Engineer: The target is a Veillonella protein containing a polymerase nucleotidyl transferase domain, possibly just one domain of it, and the binder is a nanobody.

Target sequence: MDLLKKYKNNHIIEKLIENIFLYSRFNNVYLFGSILSNVKINISDIDMLLIYDLFTNDIVHSVDNIKAKLKDITGHEIHLTVLSISELNELRFLEKLNSKYLKIK

Starting nanobody: EVQLAESGGGLVEPGGSLRLSCAASGRTVSDLRMGWGRQAPGKQRELVATIAAIGSTEYVDSVKGRFTISRDNAKNTVYLQMNSLKPEDTAVYYCNANPAGQLTSESQSWGQGTQVTVSS

This is the structural model for those sequences.
């Protein structure tokens, strides 16, 4: 919790973490983009990265549920990037964020 | 926007094989997560095979070892090779596309479907 105070939108981030049960189908969850700003800016979207290991049809349903529930909880559109562990490594997605991400799961 | 056209469905005996094709236009298949879903009568549509933009493939357990998804980037086409077919594989098969990194219902595109019937 104290680690979040450096972010201007820390209360939104806290809501995302409080709802961690929504992410149970995913191995890892990261935030990135403007929600991590330490200065006051208006955000339009919350950018999240969801990582799964094995593809199942439950993954698709979970993605839809996460997007809908978090929009209701936060009042912001949720932009989800969904990658397998293999895709994450091959695309080097986290490297391209230049450490500008926050792991919440 | 992507348009998807399936072909290759038909009637086949148990143990037989079929190859489904999905021709895409409007987007390049190598930029998409492509897949095949199926819907049997009275059941929900389920994805059975996917091929990621990077080329990795994934299958549900009920078709592993029997079905193979592949793509031909030059023809902008994705295939589903179905071997050792069983009556339980009877369904309408749909081609599926998502932009890379997305799996929401809103981002998905589906074709019109092609009927596969496995019966003696």
């Amino acid at each position: 919790m104290d680690l979040l105070k450096k972010y201007k939108n820390n209360h939104i981030i806290e809501k995302l973490i409080e709802n961690i049960f929504l992410y149970s189908r995913f191995n890892n969850v990261y935030l990135f983009g403007s929600i991590l700003s330490n200065v006051k800016i208006n955000i339009s979207d919350i950018d999240m990265l969801l990582i799964y290991d094995l593809f199942t049809n439950d993954i698709v349903h979970s993605v839809d549920n996460i997007k809908a529930k978090l929009k209701d909880i936060t009042g912001h559109e949720i932009h989800l990037t969904v990658l397998s562990i293999s895709e994450l490594n091959e695309l080097r997605f986290l490297e391209k964020l230049n450490s500008k991400y926050l792991k919440i799961k | 926007e992507v348009q998807l056209a399936e072909s290759g469905g038909g009637l086949v005996e148990p143990g037989g094989s079929l190859r489904l094709s999905c021709a895409a236009s409007g987007r390049t298949v190598s930029d998409l997560r492509m897949g095949w879903g199926r819907q049997a009568p009275g059941k929900q549509r389920e994805l059975v095979a996917t091929i990621a933009a990077i080329g990795s493939t994934e299958y549900v357990d009920s078709v592993k070892g029997r079905f193979t998804i592949s793509r031909d980037n030059a023809k902008n086409t994705v295939y589903l090779q179905m071997n050792s077919l069983k009556p339980e594989d009877t369904a309408v098969y749909y081609c599926n596309a998502n932009p890379a990194g997305q799996l929401t219902s809103e981002s998905q595109s589906w074709g019109q479907g092609t009927q596969v019937t496995v019966s003696s």

What is the site like?

Analyst: It spans strands, helices and a loop, with hydrophobic target residues such as Phe55 and Val82 alongside the acidic Asp64 and Glu87. Numbering is sequential along each chain. All structures and outcomes here are computed by structure prediction, not measured. Each design is compared with the template, the best design so far.

Engineer: Does E58R leave binding intact?

Analyst: No, it is predicted to impair binding severely. The binder's Glu58, in CDR2, rests against target Phe55. With arginine the complex has no reliable pose, so I can only suspect that the longer, oppositely charged side chain fits poorly.

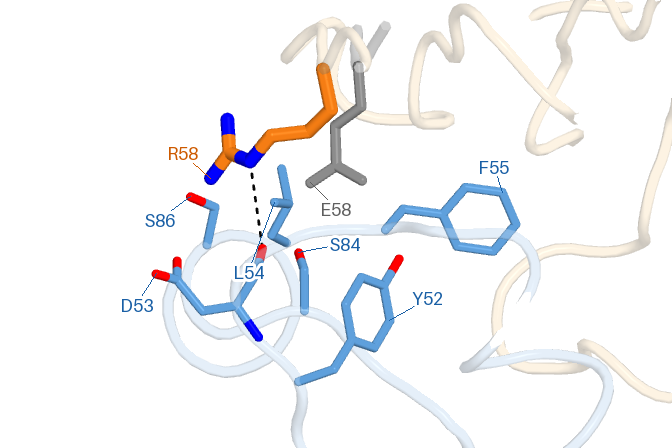
E58R near target Tyr52, Leu54 and Phe55, with the old side chain gray, the new one orange and target residues blue. The close-ups each come from a single predicted structure, whose polar contacts are dashed; only those that persist from model to model count as bonds in the text.

Engineer: Would A52K with L103V be preferred over the template?

Analyst: No, the template is predicted to bind better. Binder Ala52 in CDR2 lies against target Glu87, and Leu103 in CDR3 against target Val82. The double mutant's placement is uncertain, and the two effects can't be separated.

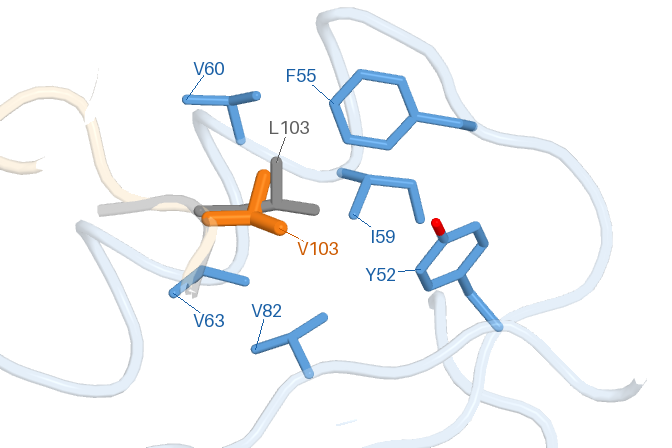
L103V with target Tyr52, Ile59 and Val82.

Engineer: Does T50N with N98F tend to improve or spoil binding?

Analyst: It improves predicted binding greatly, and this design becomes the template. Binder position 50 in CDR2 touches target Phe55 before and after. In CDR3, Asn98 has no stable contact, whereas Phe98 meets target Phe55 and Val60. Covering that hydrophobic patch plausibly helps, though neither mutation is isolated. The gain comes despite lost hydrogen bonds from binder Arg33 and Leu47.

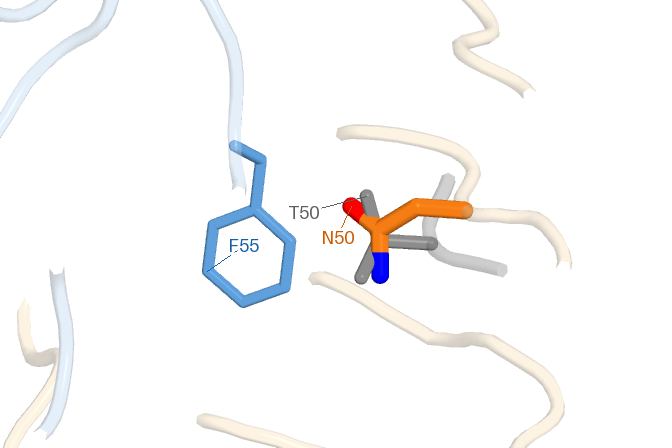
T50N beside target Phe55.

Engineer: Is R33Y with S105R an improvement?

Analyst: No, it's a large predicted step backward. The binder's Arg33, in CDR1, forms a salt bridge with target Glu87 and a hydrogen bond with target Tyr52. Its Ser105, in CDR3, bonds to target Asp64 through both backbone and side chain. The mutant has no dependable pose, and either replacement could be responsible.

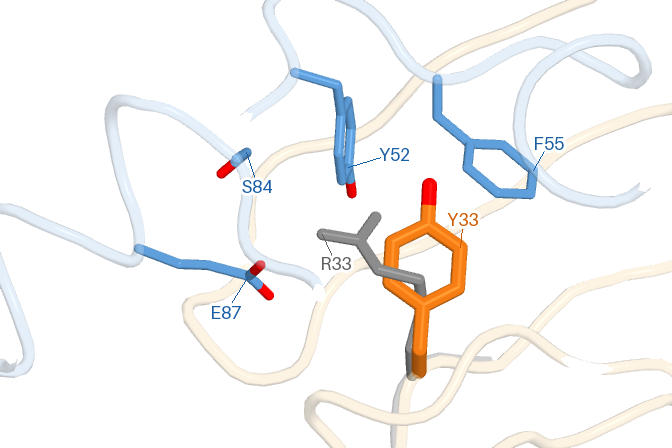
R33Y with target Tyr52, Phe55 and Glu87.

Engineer: Does T104S leave binding intact?

Analyst: Yes, predicted binding is essentially untouched, and the template stays. Binder Thr104 in CDR3 only grazes target Val60, Val63, Asp64 and Lys67. Serine still brushes the first three, so the missing methyl group seems to matter little.

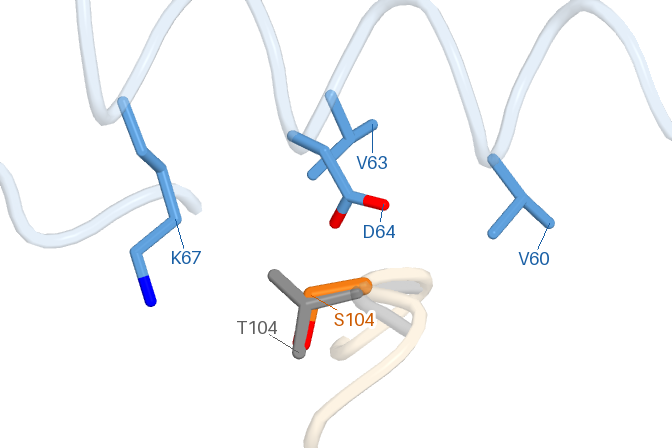
T104S near target Val60, Val63, Asp64 and Lys67.

Engineer: Would A52K alone be preferred over the template?

Analyst: Yes, it is predicted to bind better and becomes the new template. Lysine keeps alanine's contact with target Glu87 and reaches target Ser84 and Ser86 with hydrogen bonds. Elsewhere, binder Glu46 gains a bond to target Asn57 and Glu58 one to target Tyr52, while some contacts with target Phe55 go. This casts suspicion on L103V in the earlier pair, although that design has a different background.

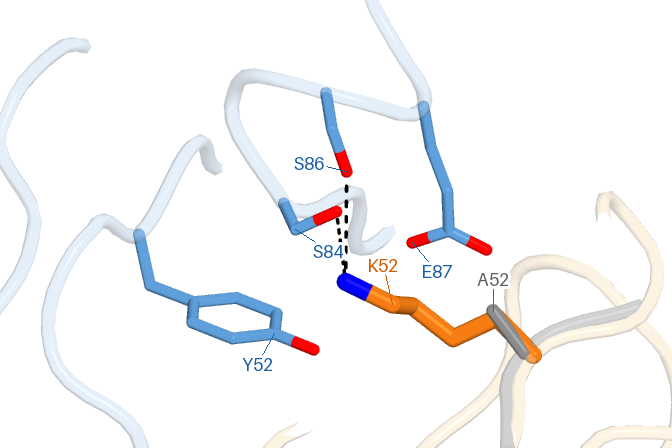
A52K with target Ser84, Ser86 and Glu87.

Engineer: Does R33N tend to improve or spoil binding?

Analyst: Neither, by prediction, so Arg33 stays. Asparagine gives up the salt bridge to target Glu87 and the bond to target Tyr52, but hydrogen-bonds to Glu87. Binder Lys52 leaves the two serines and takes over both of arginine's roles, which may explain the tolerance.

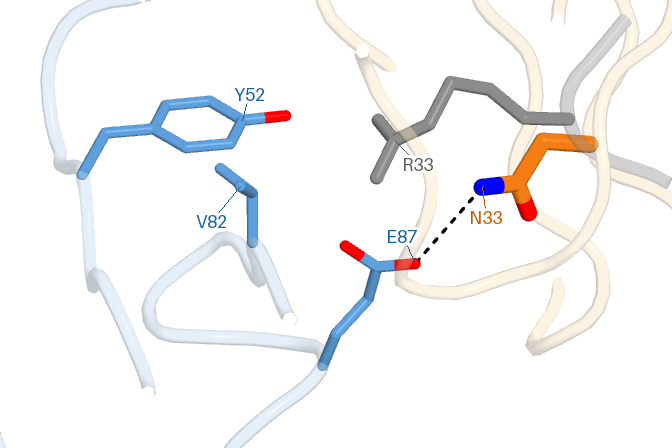
R33N with target Tyr52, Val82 and Glu87.

Engineer: Is A100P an improvement?

Analyst: No, it's predicted to be on par and isn't kept. Neither alanine nor proline at this CDR3 position makes lasting contact with the target, and the loop apparently accepts the stiffer backbone.

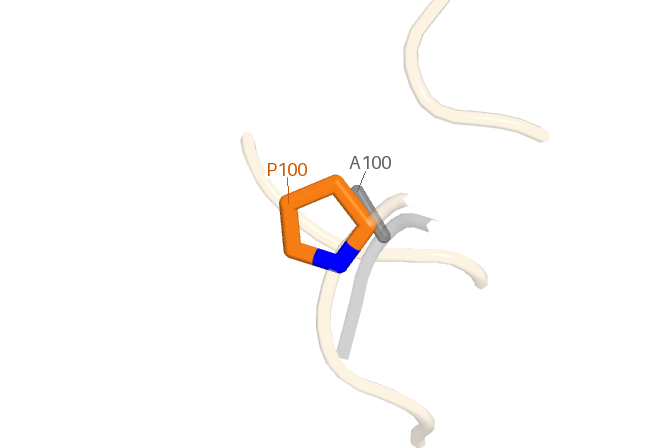
A100P, with no target residue close enough to be drawn.

Engineer: Does S105N leave binding intact?

Analyst: No, predicted binding suffers badly. The binder's backbone still bonds to target Asp64, but the side-chain bond disappears. Serine's short hydroxyl seems well placed for that carboxylate, in a way the larger amide can't copy.

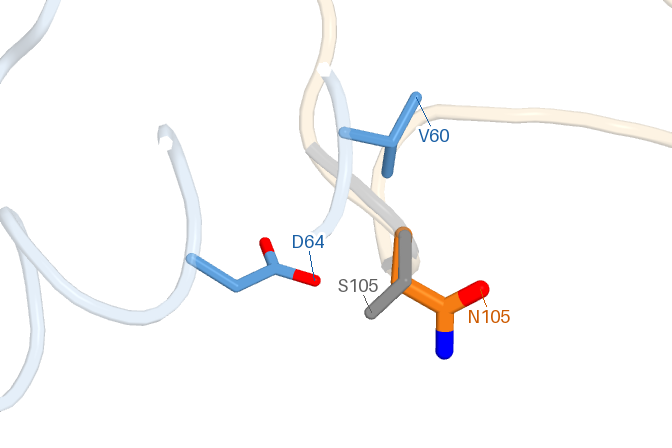
S105N beside target Val60 and Asp64.

Engineer: Would Y59L with A100P be preferred over the template?

Analyst: No, neither design is predicted to bind better, so the template stands. Binder position 59 in CDR2 only skims target Phe55 as tyrosine or leucine, and Pro100 again has no consistent contact. Both appear peripheral.

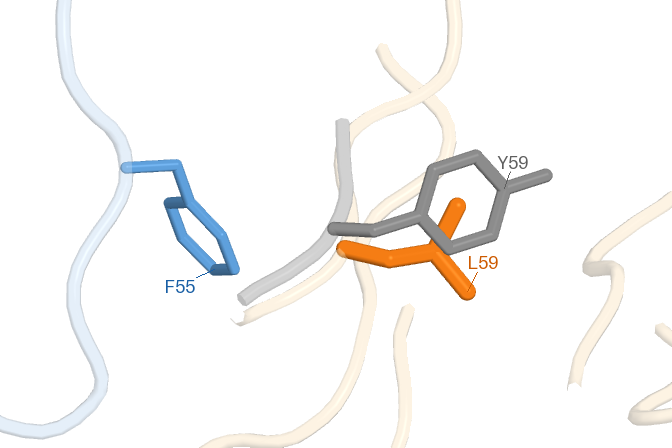
Y59L near target Phe55.

Engineer: Does L103I tend to improve or spoil binding?

Analyst: It spoils predicted binding considerably. Binder Leu103 nestles against target Tyr52, Ile59 and Val82. Isoleucine keeps the last two but trades Tyr52 for target Val60. The two residues are the same size, so shape is the likely issue: isoleucine branches closer to the backbone, as does the valine in the earlier pair.

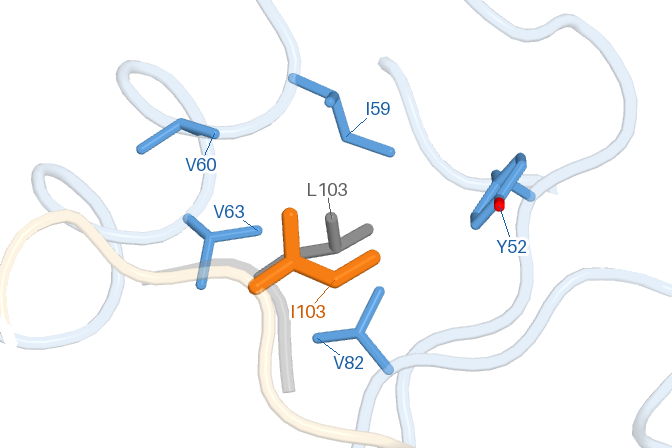
L103I among target Tyr52, Ile59, Val60 and Val82.

Engineer: Is K52L an improvement?

Analyst: No, the prediction puts it on par, and lysine stays. Leucine loses the bonds to target Ser84 and Ser86 but still lies against Glu87, while binder Ile54 gains contact with Ser86. Lysine's advantage over alanine may therefore owe more to filling space than to charge or hydrogen bonding.

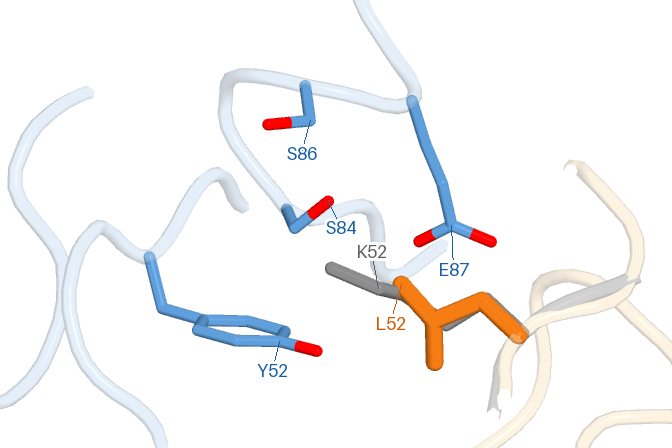
K52L with target Ser84, Ser86 and Glu87.

Engineer: Does Q102Y leave binding intact?

Analyst: No, it is predicted to impair binding heavily. Binder Gln102 in CDR3 hardly reaches target Val82, whereas tyrosine presses against target Thr81, Leu83 and Leu91. The pose shifts, and although new backbone bonds form, binder Arg33 loses its bond to target Tyr52 and Glu46 loses target Asn57. The ring's contacts seem to come at the expense of the wider fit.

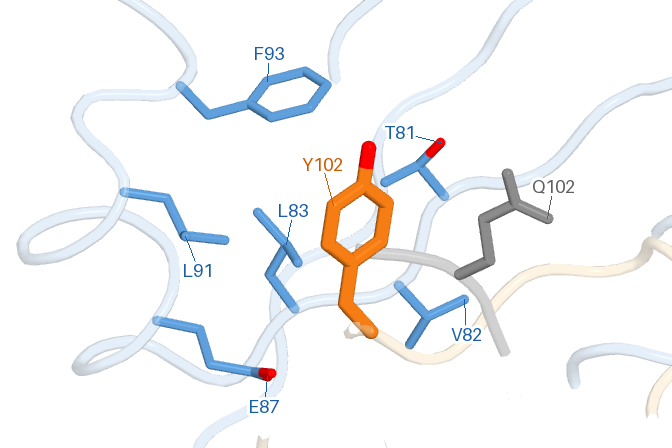
Q102Y with target Thr81, Leu83 and Leu91, the old binder laid onto the new pose.

Engineer: Would N50S with G101S be preferred over the template?

Analyst: No, the template is predicted to bind far better. Binder position 50 still touches target Phe55, and position 101 in CDR3 keeps its backbone-to-backbone hydrogen bond with target Val82. The contacts don't explain the drop. Glycine may allow a close approach or backbone shape that serine resists, but that mutation isn't isolated.

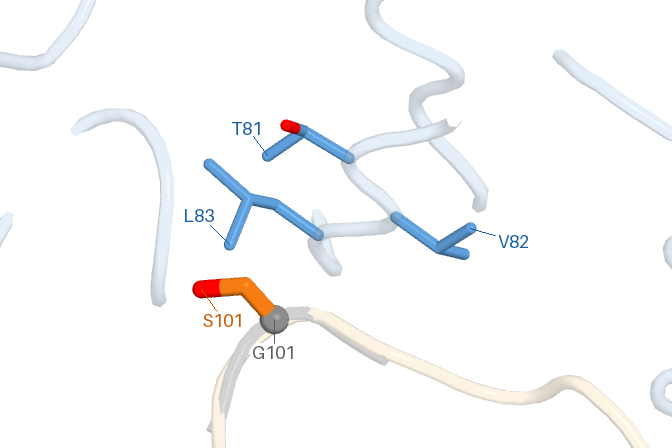
G101S beside target Thr81, Val82 and Leu83.

Engineer: Does R33H with N50T tend to improve or spoil binding?

Analyst: It spoils it badly in the prediction. Binder His33 sits against target Phe55, without arginine's links to target Tyr52 and Glu87. Thr50, like asparagine, touches Phe55, and binder Glu46 loses target Asn57. Unlike in R33N, Lys52 gains no replacement salt bridge, which may matter, but the return to threonine could also contribute.

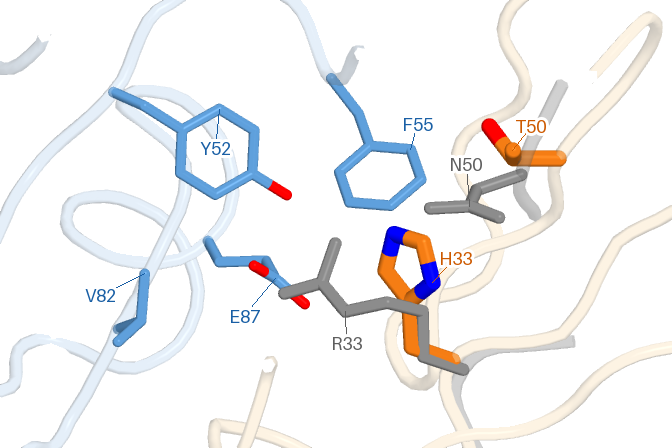
R33H and N50T with target Tyr52, Phe55 and Glu87.

Engineer: Is G101V an improvement?

Analyst: No, it's a major predicted step backward. Valine keeps the backbone bond to target Val82 and adds contact with target Thr81 and Leu83, but binder Leu103 loses target Tyr52 and Ile59. A side chain here seems to disturb the loop's seating, which would also fit the design carrying G101S.

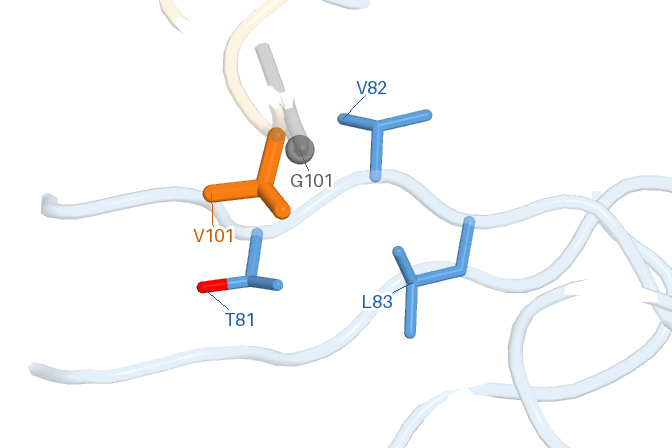
G101V against target Thr81, Val82 and Leu83.

Engineer: Does N50L leave binding intact?

Analyst: No, predicted binding is weaker. Leucine touches target Phe55 just as asparagine does, but binder Arg33 loses its bond to target Tyr52, and the binder's framework Val60 loses target Thr56 and Asn57. Asparagine may suit the surrounding arrangement better, even beside an aromatic ring.

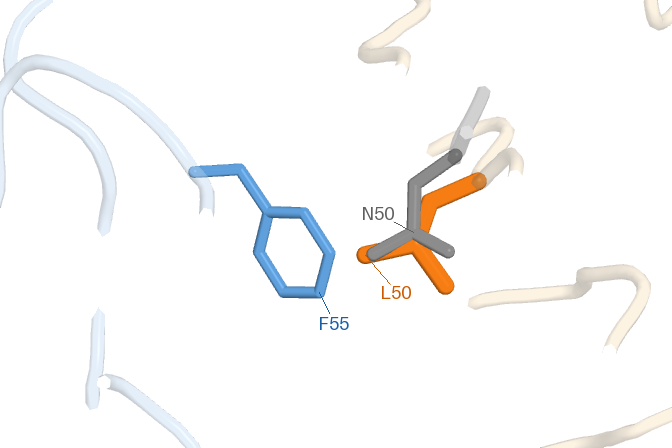
N50L beside target Phe55.

Engineer: Would K52Y with E58V be preferred over the template?

Analyst: No, the template is predicted to bind much better. The binder's new Tyr52 bonds to the target's Tyr52 instead of the serines, and lies against target Ser84 and Glu87. Binder Val58 merely grazes target Leu54, giving up glutamate's contacts with target Tyr52 and Phe55. Binder Arg33 also loses its hydrogen bond and salt bridge. That polar network appears disrupted, though I can't assign the loss to one mutation.

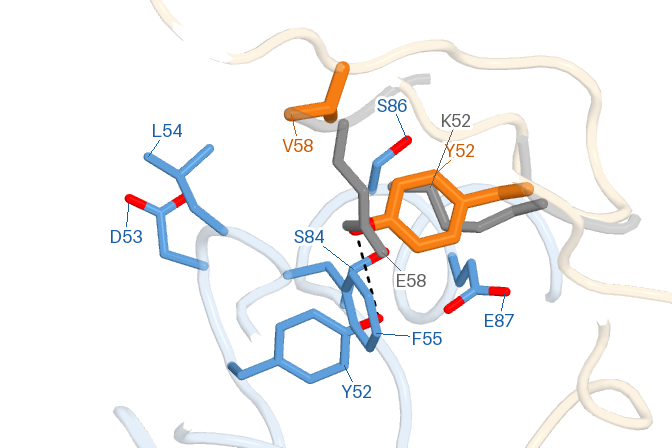
K52Y and E58V with target Tyr52, Leu54, Phe55, Ser84 and Glu87.

Engineer: Which design is best overall?

Analyst: The one carrying T50N, A52K and N98F. It has a confidently modelled interface and is predicted to bind far better than the start.

Final nanobody: EVQLAESGGGLVEPGGSLRLSCAASGRTVSDLRMGWGRQAPGKQRELVANIKAIGSTEYVDSVKGRFTISRDNAKNTVYLQMNSLKPEDTAVYYCNAFPAGQLTSESQSWGQGTQVTVSS

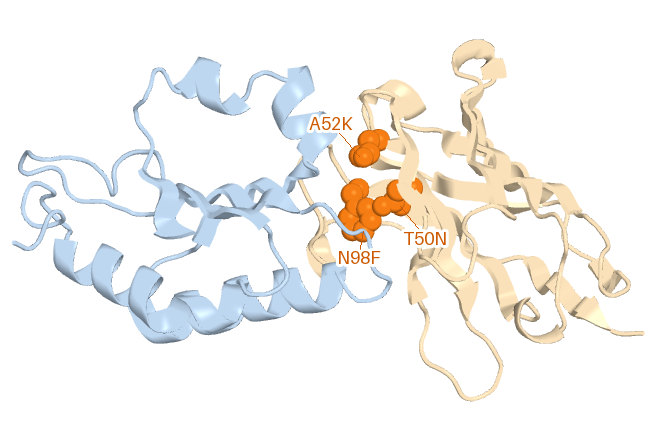
The final complex, target pale blue and binder pale orange, with side chains that differ from the start as orange spheres.

Engineer: What does this target want from a binder?

Analyst: The predictions favor a closely fitted CDR3: glycine at 101 for the backbone pairing with target Val82, leucine at 103 against target Tyr52, Ile59 and Val82, and serine at 105 for target Asp64. They also favor Asn50 with Phe98 at the target's Phe55 and Val60 patch.

Around target Tyr52 and Glu87, they favor keeping binder Glu58 and a salt bridge to Glu87, supplied by Arg33 or, when 33 is asparagine, by Lys52. At binder position 52, lysine beats alanine and leucine does about as well. Binder Ile54 and the framework's Glu46, Leu47 and Val60 add contacts but are untested, while positions 59, 100 and 104 tolerate the mutations tried.

The changes they disfavor are arginine at 58, leucine at 50, a side chain at 101, tyrosine at 102, branching near the backbone at 103 and a larger residue at 105. Extra local contact is not enough when it unsettles the rest of the modelled interface.